# Minibinder variants against an ABC transporter permease

The target is an ABC transporter permease from Pseudomonadota, possibly a single domain of it.

Target sequence: MLVNDPAAAHWPFDPSRLDLALEFRRRPRGPHGDALQKLLHRMRWAGDPAEEGRWILVVVEPNRRWMLAQLPRHRGQPVRTLPNQVFTSLAEAEWEIFKRRWAALAGAPLPEEIAGGGAGT

Starting binder sequence: MDNVIWEYEDDRLDVYVTDWPINGKKMPVVIGTHKGTGQEVLFAFSAKNEKDFQKKVDDFIKSIR

Predicted structure:
Amino acid sequence: MLVNDPAAAHWPFDPSRLDLALEFRRRPRGPHGDALQKLLHRMRWAGDPAEEGRWILVVVEPNRRWMLAQLPRHRGQPVRTLPNQVFTSLAEAEWEIFKRRWAALAGAPLPEEIAGGGAGT
Amino acid sequence: MDNVIWEYEDDRLDVYVTDWPINGKKMPVVIGTHKGTGQEVLFAFSAKNEKDFQKKVDDFIKSIR
């Protein structure tokens, strides 16, 4: 129901809401409360590098391995892969992308107690 | 993204197949986006025929649901 609304790129972001990061960590695919849904929509529209492209996952081995990558904005450029960032859990791969998008919006990484401590990093 | 070969949508997923340059060569890729999270997953594949194509896409959709 929350739609593909480009205005989401400008929705407020509150970096003090570390509880939302914990909620995502617990259930990356939901269900999510309203505040986390809005954060994820903001991240979708504004949380990725403008020039290198948006964060995606590339299937390396179906159902077993996913690699972090960037899908470039300009057609004709190759997918940018990060071969040192391969995950055996889709949830952990999604958490890595969340952490990167959070850091971009907040201007600082998530505190280590949240990012590393509960980590399947 | 002009050349969408196949697409699928439901309440959770947006999925499409297109050609994308990989190593200087256009290859079919399926891209799925989870609507709730905005996360995108890409799988480059080849298919022998339409039945093989549909099986690979169906398996991909199951893997990201």

All structures here are computed rather than measured, so every effect on binding is a prediction.

## Binder strands 2 and 4

The first variant carries V41->L in binder strand 4, where the valine rests against target L57. Predicted binding is unchanged, and the starting design remains the reference. The longer leucine also reaches target V59, and binder T37 meets target R29, but these additions bring no evident benefit.

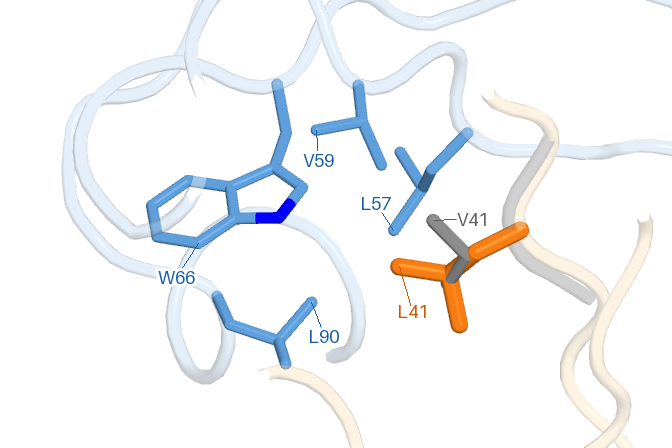
V41->L beside target L57, V59, W66 and L90, with the old side chain gray, the new one orange and target residues blue. Dashes in these pictures mark polar contacts in a single prediction; the text counts only contacts that most of the models share.

In Y16->R/Q39->E, the strand 2 tyrosine has no lasting target contact, while the strand 4 glutamine lies against target E94 and I97. The pair ranks level with the reference and is set aside. Binder R16 stays off the target, and E39 retains only E94. The binder shifts, giving up strand 2 contacts with target R75, G76 and Q77 at no apparent net cost.

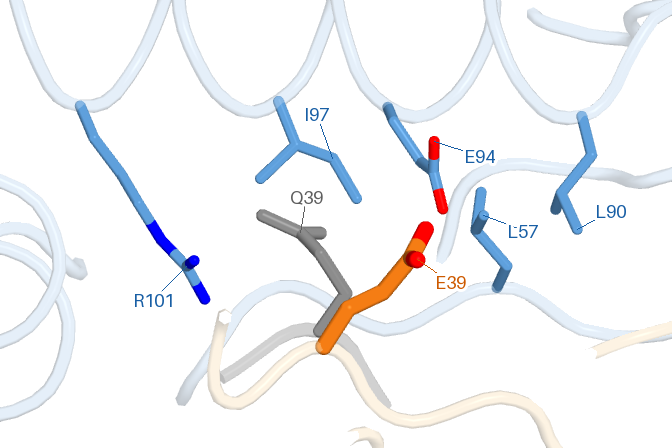
Q39->E with target E94, I97 and R101 nearby.

F43->S removes a strand 4 aromatic ring that sits against target V59 and P62. By the model, the variant is about as likely to bind as the reference, which keeps its phenylalanine. Serine touches only V59, binder V41 leaves target L57, and binder D2 finds target R75. The gain may offset the losses.

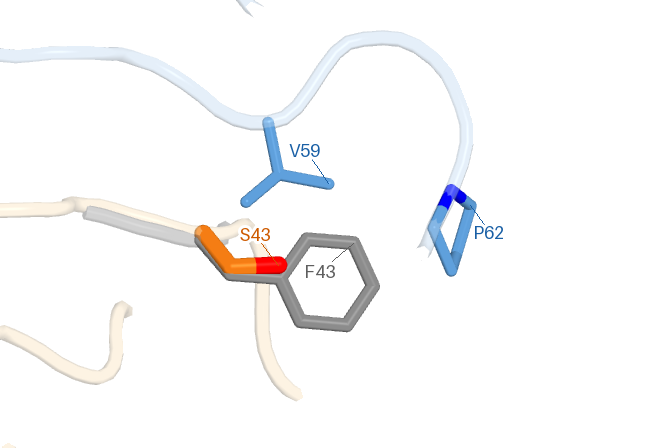
F43->S next to target V59 and P62.

D19->I alters a strand 2 residue whose backbone hydrogen-bonds to target R75. This mutation is predicted to impair binding. The backbone bond survives, but the binder moves, gaining contacts with target V3, R44 and T81 while losing others with R29, Q77 and E94. Exchanging a charge for a branched hydrophobic group seems to favor a less suitable placement.

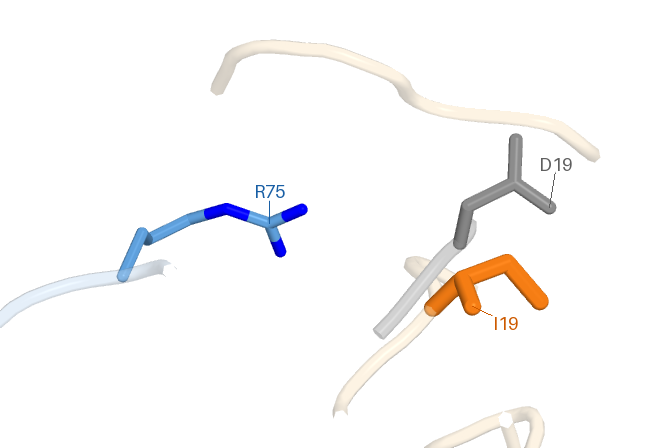
D19->I alongside target R75.

The neighboring mutation T18->Q replaces a threonine that only grazes target R75. Predicted binding is improved, and this variant becomes the reference. Glutamine makes no persistent target contact, and binder D19, W20 and P21 lose their links to target R75, Q77 and G76, respectively. The contacts do not explain the gain, though they suggest that this target segment is dispensable.

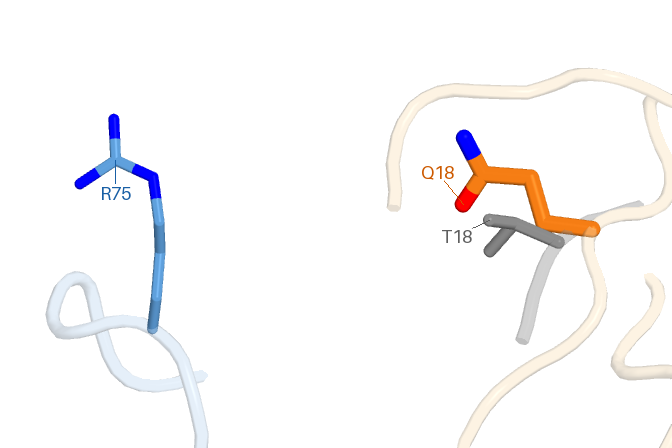
T18->Q shown with target R75.

With Q18 in place, F43->V substitutes a small branched side chain for the ring that contacts target V59 and P62. The variant ranks far worse. Valine keeps only V59, the pose shifts, and binder F60 in the helix separates from V59. Since serine is tolerated in the starting design, ring loss alone is an incomplete explanation; the displacement or the changed background may matter.

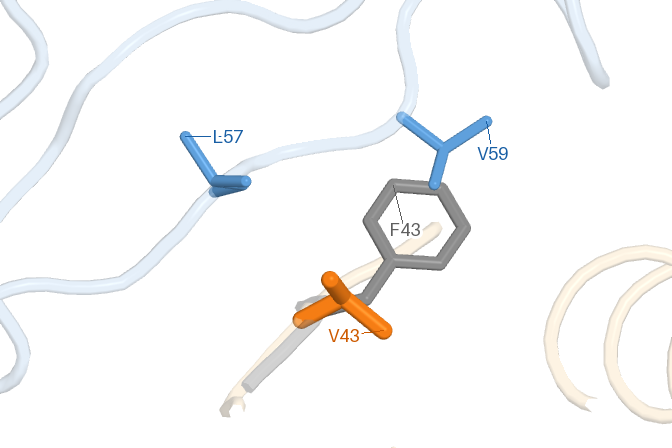
F43->V near target L57 and V59, with the old binder laid onto the new pose.

Q39->E/F43->P changes a glutamine now in light contact with target E94, I97 and R101, together with the phenylalanine at target V59 and P62. The model finds this variant far less likely to bind and cannot place it reliably. Proline lacks a backbone NH and may distort strand 4, while glutamate may repel target E94. The earlier neutral pair containing Q39->E makes proline the likelier cause, but neither mutation is tested alone.

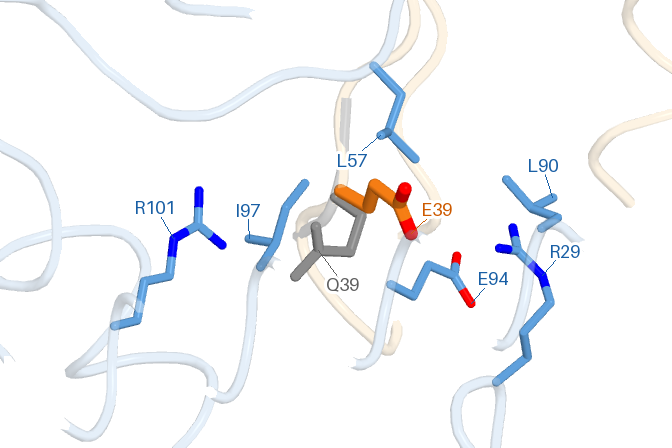
Q39->E near target E94, I97 and R101, with the variant laid onto the earlier design's pose.

## The strand pairing at target R54 to V59

E40->L replaces a glutamate that forms a salt bridge with target R54, leans on R54 and I56, and shares a backbone hydrogen bond with target L57. Predicted binding is essentially unchanged, so glutamate stays. Leucine preserves the packing and backbone bond without the salt bridge, while binder W20 loses target V79 and binder I64 loses target R29. The charge pair appears replaceable when strand pairing holds.

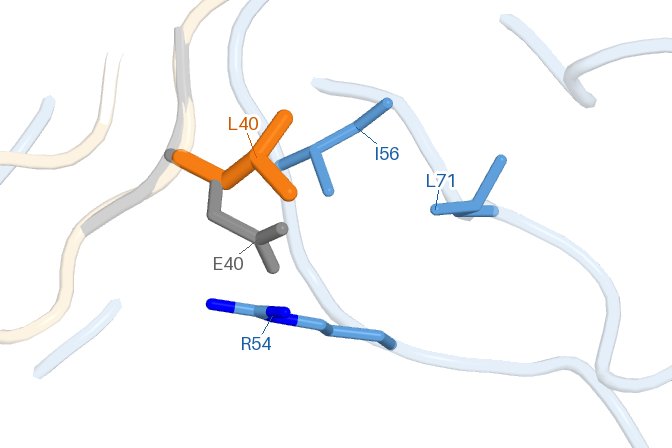
E40->L among target R54, I56 and L71.

E40->D/L42->E shortens that same glutamate and puts a charge in place of a leucine that touches target I56 and pairs with the backbone of L57 and V59. Predicted binding is greatly reduced. The binder docks differently: E42 takes over the former contacts of E40 and adds a salt bridge to target R101, while D40 pairs with target R44 and R101. These salt bridges apparently cannot compensate for losing the original strand alignment and a hydrophobic residue at 42.

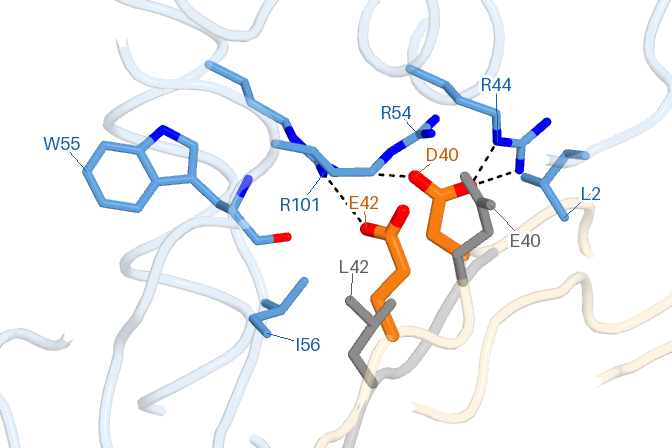
E40->D/L42->E near target R44, R54, I56 and R101, with the old binder laid onto the new pose.

G36->I/V41->I enlarges a loop glycine that skims target M1 and L40, and the valine next to target L57. The variant is predicted to bind more weakly. It adopts a different pose in which neither isoleucine holds a target contact. A side chain branched close to the backbone may strain a loop built around glycine, although this pair cannot separate the two effects.

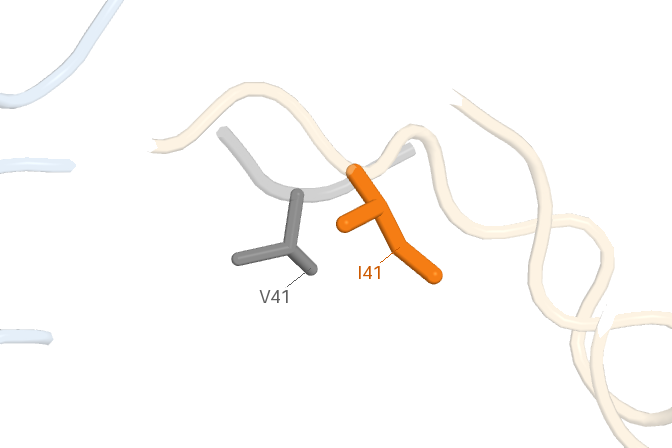
V41->I with the old binder laid onto the new pose and no target residue close enough to draw.

## The binder helix and the adjoining strand

M1->R/S63->M changes the binder's first residue, which has no stable target contact, and a helix serine at the edge of target N63 and L90. The variant is predicted to bind more tightly, and both mutations enter the reference. Binder R1 remains unengaged, whereas M63 settles against target V59, P62, N63 and W66 as binder F60 leaves V59. A flexible, nonpolar side chain covering this largely hydrophobic patch is a plausible explanation, though its contribution is not isolated.

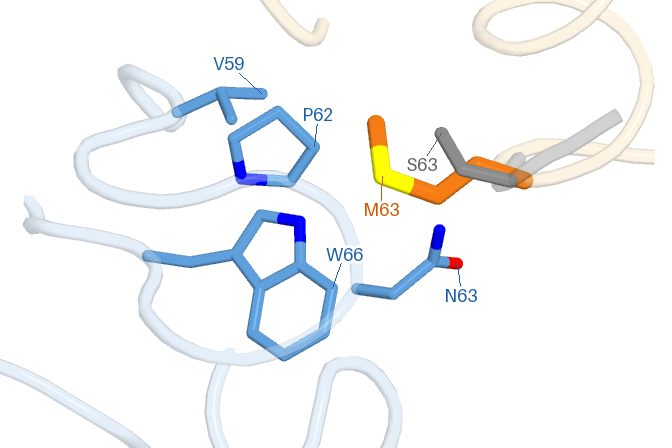
S63->M beside target V59, P62, N63 and W66.

F43->M exchanges the ring lying on target V59 and P62 for a flexible chain. It ranks worse than the reference. Methionine maintains the V59 contact but misses P62. The ring may fit this surface better in the present background, even though the starting design tolerates serine there.

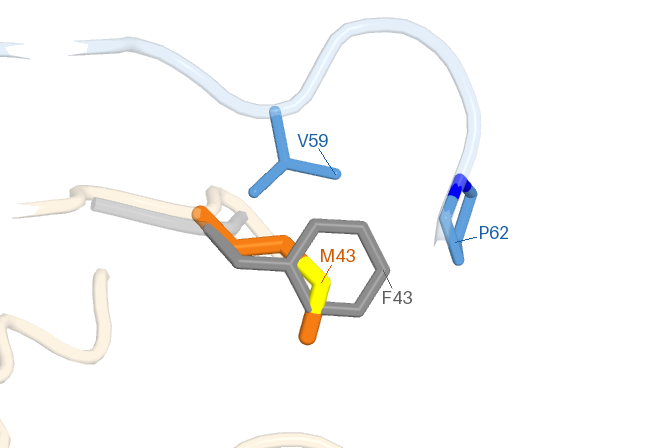
F43->M with target V59 and P62.

D11->R/L42->I reverses the charge of a loop residue that brushes target M1, and reshapes the leucine that contacts target I56 and V58. There is no appreciable change in predicted binding, and neither mutation is kept. Binder R11 has no sustained target contact. Isoleucine reproduces the leucine's packing and its backbone bonds to target L57 and V59, consistent with a conservative exchange.

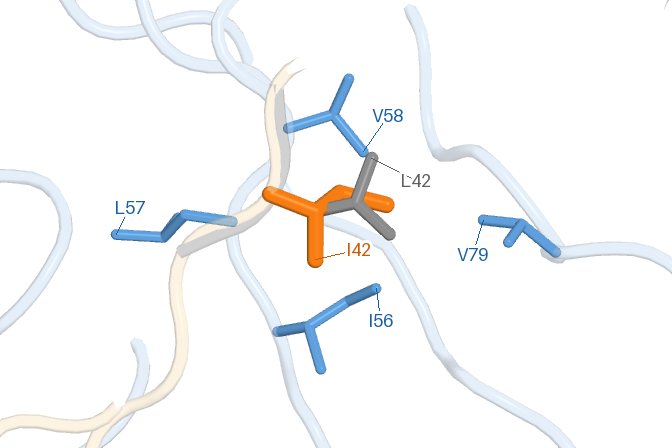
L42->I amid target I56, L57, V58 and V79.

In K35->G/V41->I, both original residues make only glancing contacts, the loop lysine with target R44 and the valine with target L57, V59 and W66. The variant ranks about the same, leaving the reference as it is. Binder G35 stays clear of the target, I41 engages target L57 and L90, and Q39 hydrogen-bonds to the backbone of target W55. Position 41 seems to accept extra bulk without profiting from it.

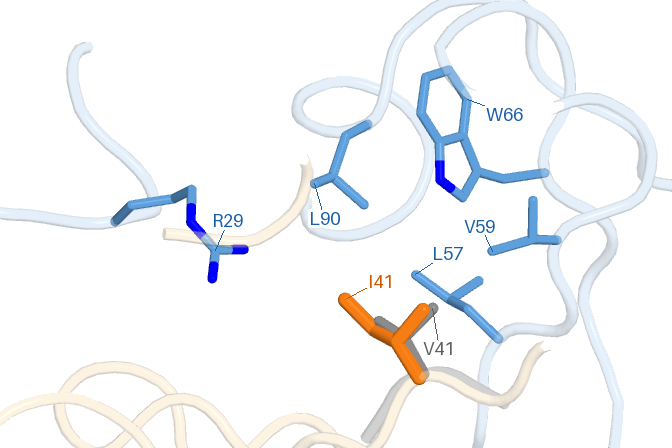
V41->I near target L57, V59, W66 and L90.

I64->D introduces a charge near the end of the helix, where the isoleucine's backbone hydrogen-bonds to target R29. The mutation is predicted to impair binding severely, and no dependable bound arrangement emerges. Aspartate could in principle make the same backbone bond, so the isoleucine side chain may be needed to hold the helix against the rest of the binder.

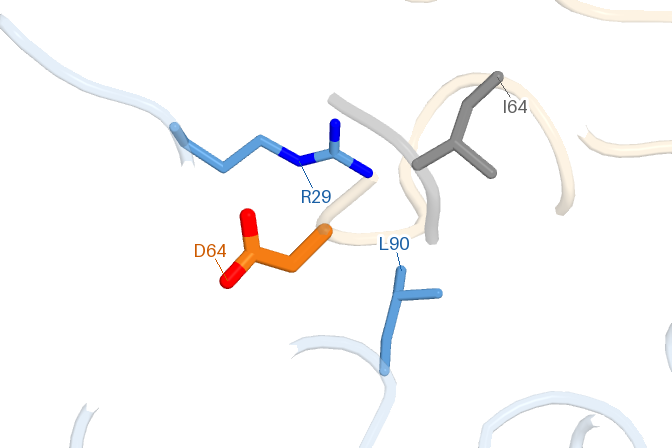
I64->D near target R29 and L90, with the variant laid onto the earlier design's pose.

## Strand 4 and the loop leading into it

G36->L adds a side chain to the loop glycine that lightly touches target L40. By the model, this variant is more likely to bind, and it becomes the reference. Leucine lies against target R29, and neighboring binder T37 now contacts target F24, P28 and R29. The gain probably comes from seating the loop on these nonpolar rings and the arginine's aliphatic stem. Leucine branches farther from the backbone than isoleucine, which may explain the contrast with G36->I/V41->I.

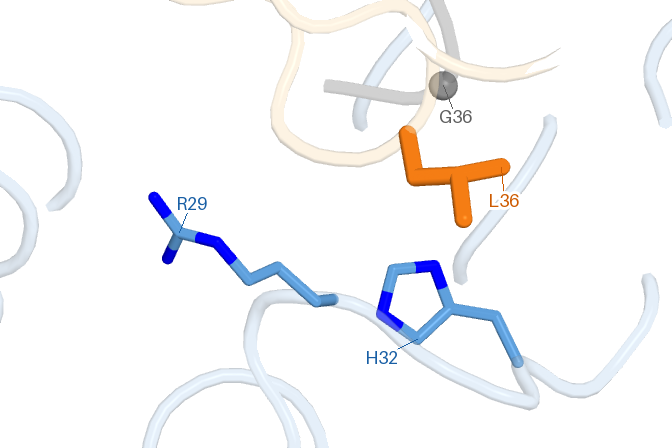
G36->L beside target R29 and H32.

L42->I is next made alone, at a leucine that contacts target I56 and pairs with the backbone of L57 and V59. Predicted binding is unchanged, and leucine is retained. Isoleucine keeps these interactions and adds target V58, suggesting that either aliphatic shape suits the site.

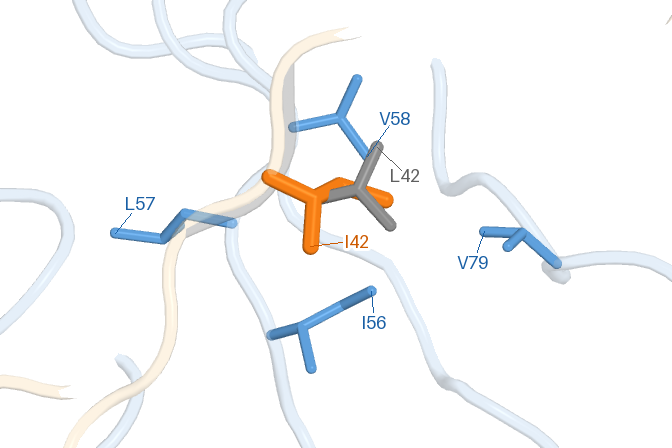
L42->I with target I56, L57, V58 and V79.

T37->E/G38->Y replaces the threonine nestled against target F24, P28 and R29, and the glycine whose backbone hydrogen-bonds to target R101. The variant is predicted to bind far more weakly. In a shifted pose, binder E37 only grazes target H32 and Q37, and Y38 grazes target L40 and R44. Binder L36 loses target R29 and Q39 loses target E94 and I97, while strand 2 gains contacts with target L71, P72 and R75. The added charge, the added bulk or both probably unseat the loop.

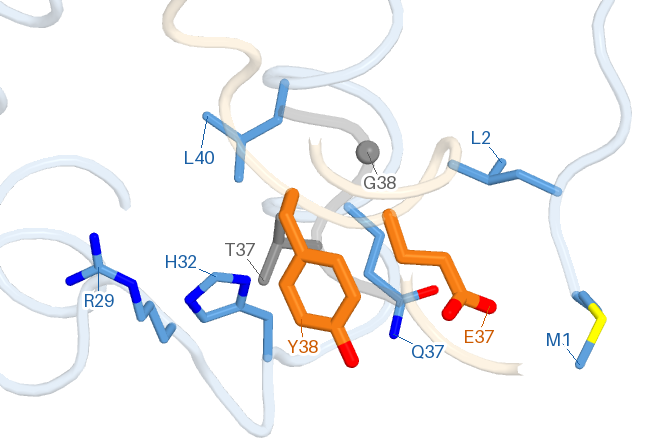
T37->E/G38->Y near target R29, H32, Q37 and L40, with the old binder laid onto the new pose.

## The interface as a whole

The best design carries M1->R/T18->Q/G36->L/S63->M. It ranks far better than the start, and its interface is modeled with confidence.

Final binder sequence: RDNVIWEYEDDRLDVYVQDWPINGKKMPVVIGTHKLTGQEVLFAFSAKNEKDFQKKVDDFIKMIR

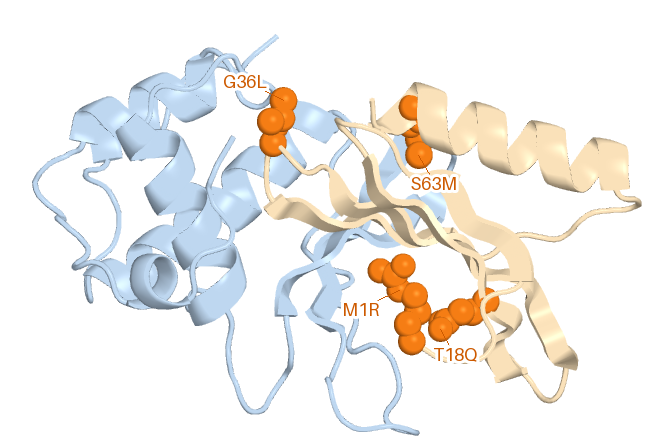
The whole final complex, with the target pale blue, the binder pale orange and side chains that differ from the start as orange spheres.

The predictions favor a binder strand whose positions 40 and 42 pair with the backbone of target L57 and V59. Position 40 accepts glutamate or leucine, 41 an aliphatic residue, and 42 leucine or isoleucine. Phenylalanine is the safest choice at 43, facing target V59 and P62, although serine is tolerated in the starting design.

Around that strand, the favored designs place L36 against target R29, T37 against target F24, P28 and R29, and M63 on the patch around target P62 and W66. They retain binder G38 and I64, and carry Q18, whose benefit has no clear contact explanation.

The predictions argue against aspartate at 64, isoleucine at 19, and valine or methionine at 43. They also disfavor the combinations that introduce proline at 43, acidic residues at both 40 and 42, isoleucines at 36 and 41, or charge and bulk at 37 and 38. Preserving the strand alignment and the nonpolar packing around it appears to matter more than adding salt bridges or contacts near target R75.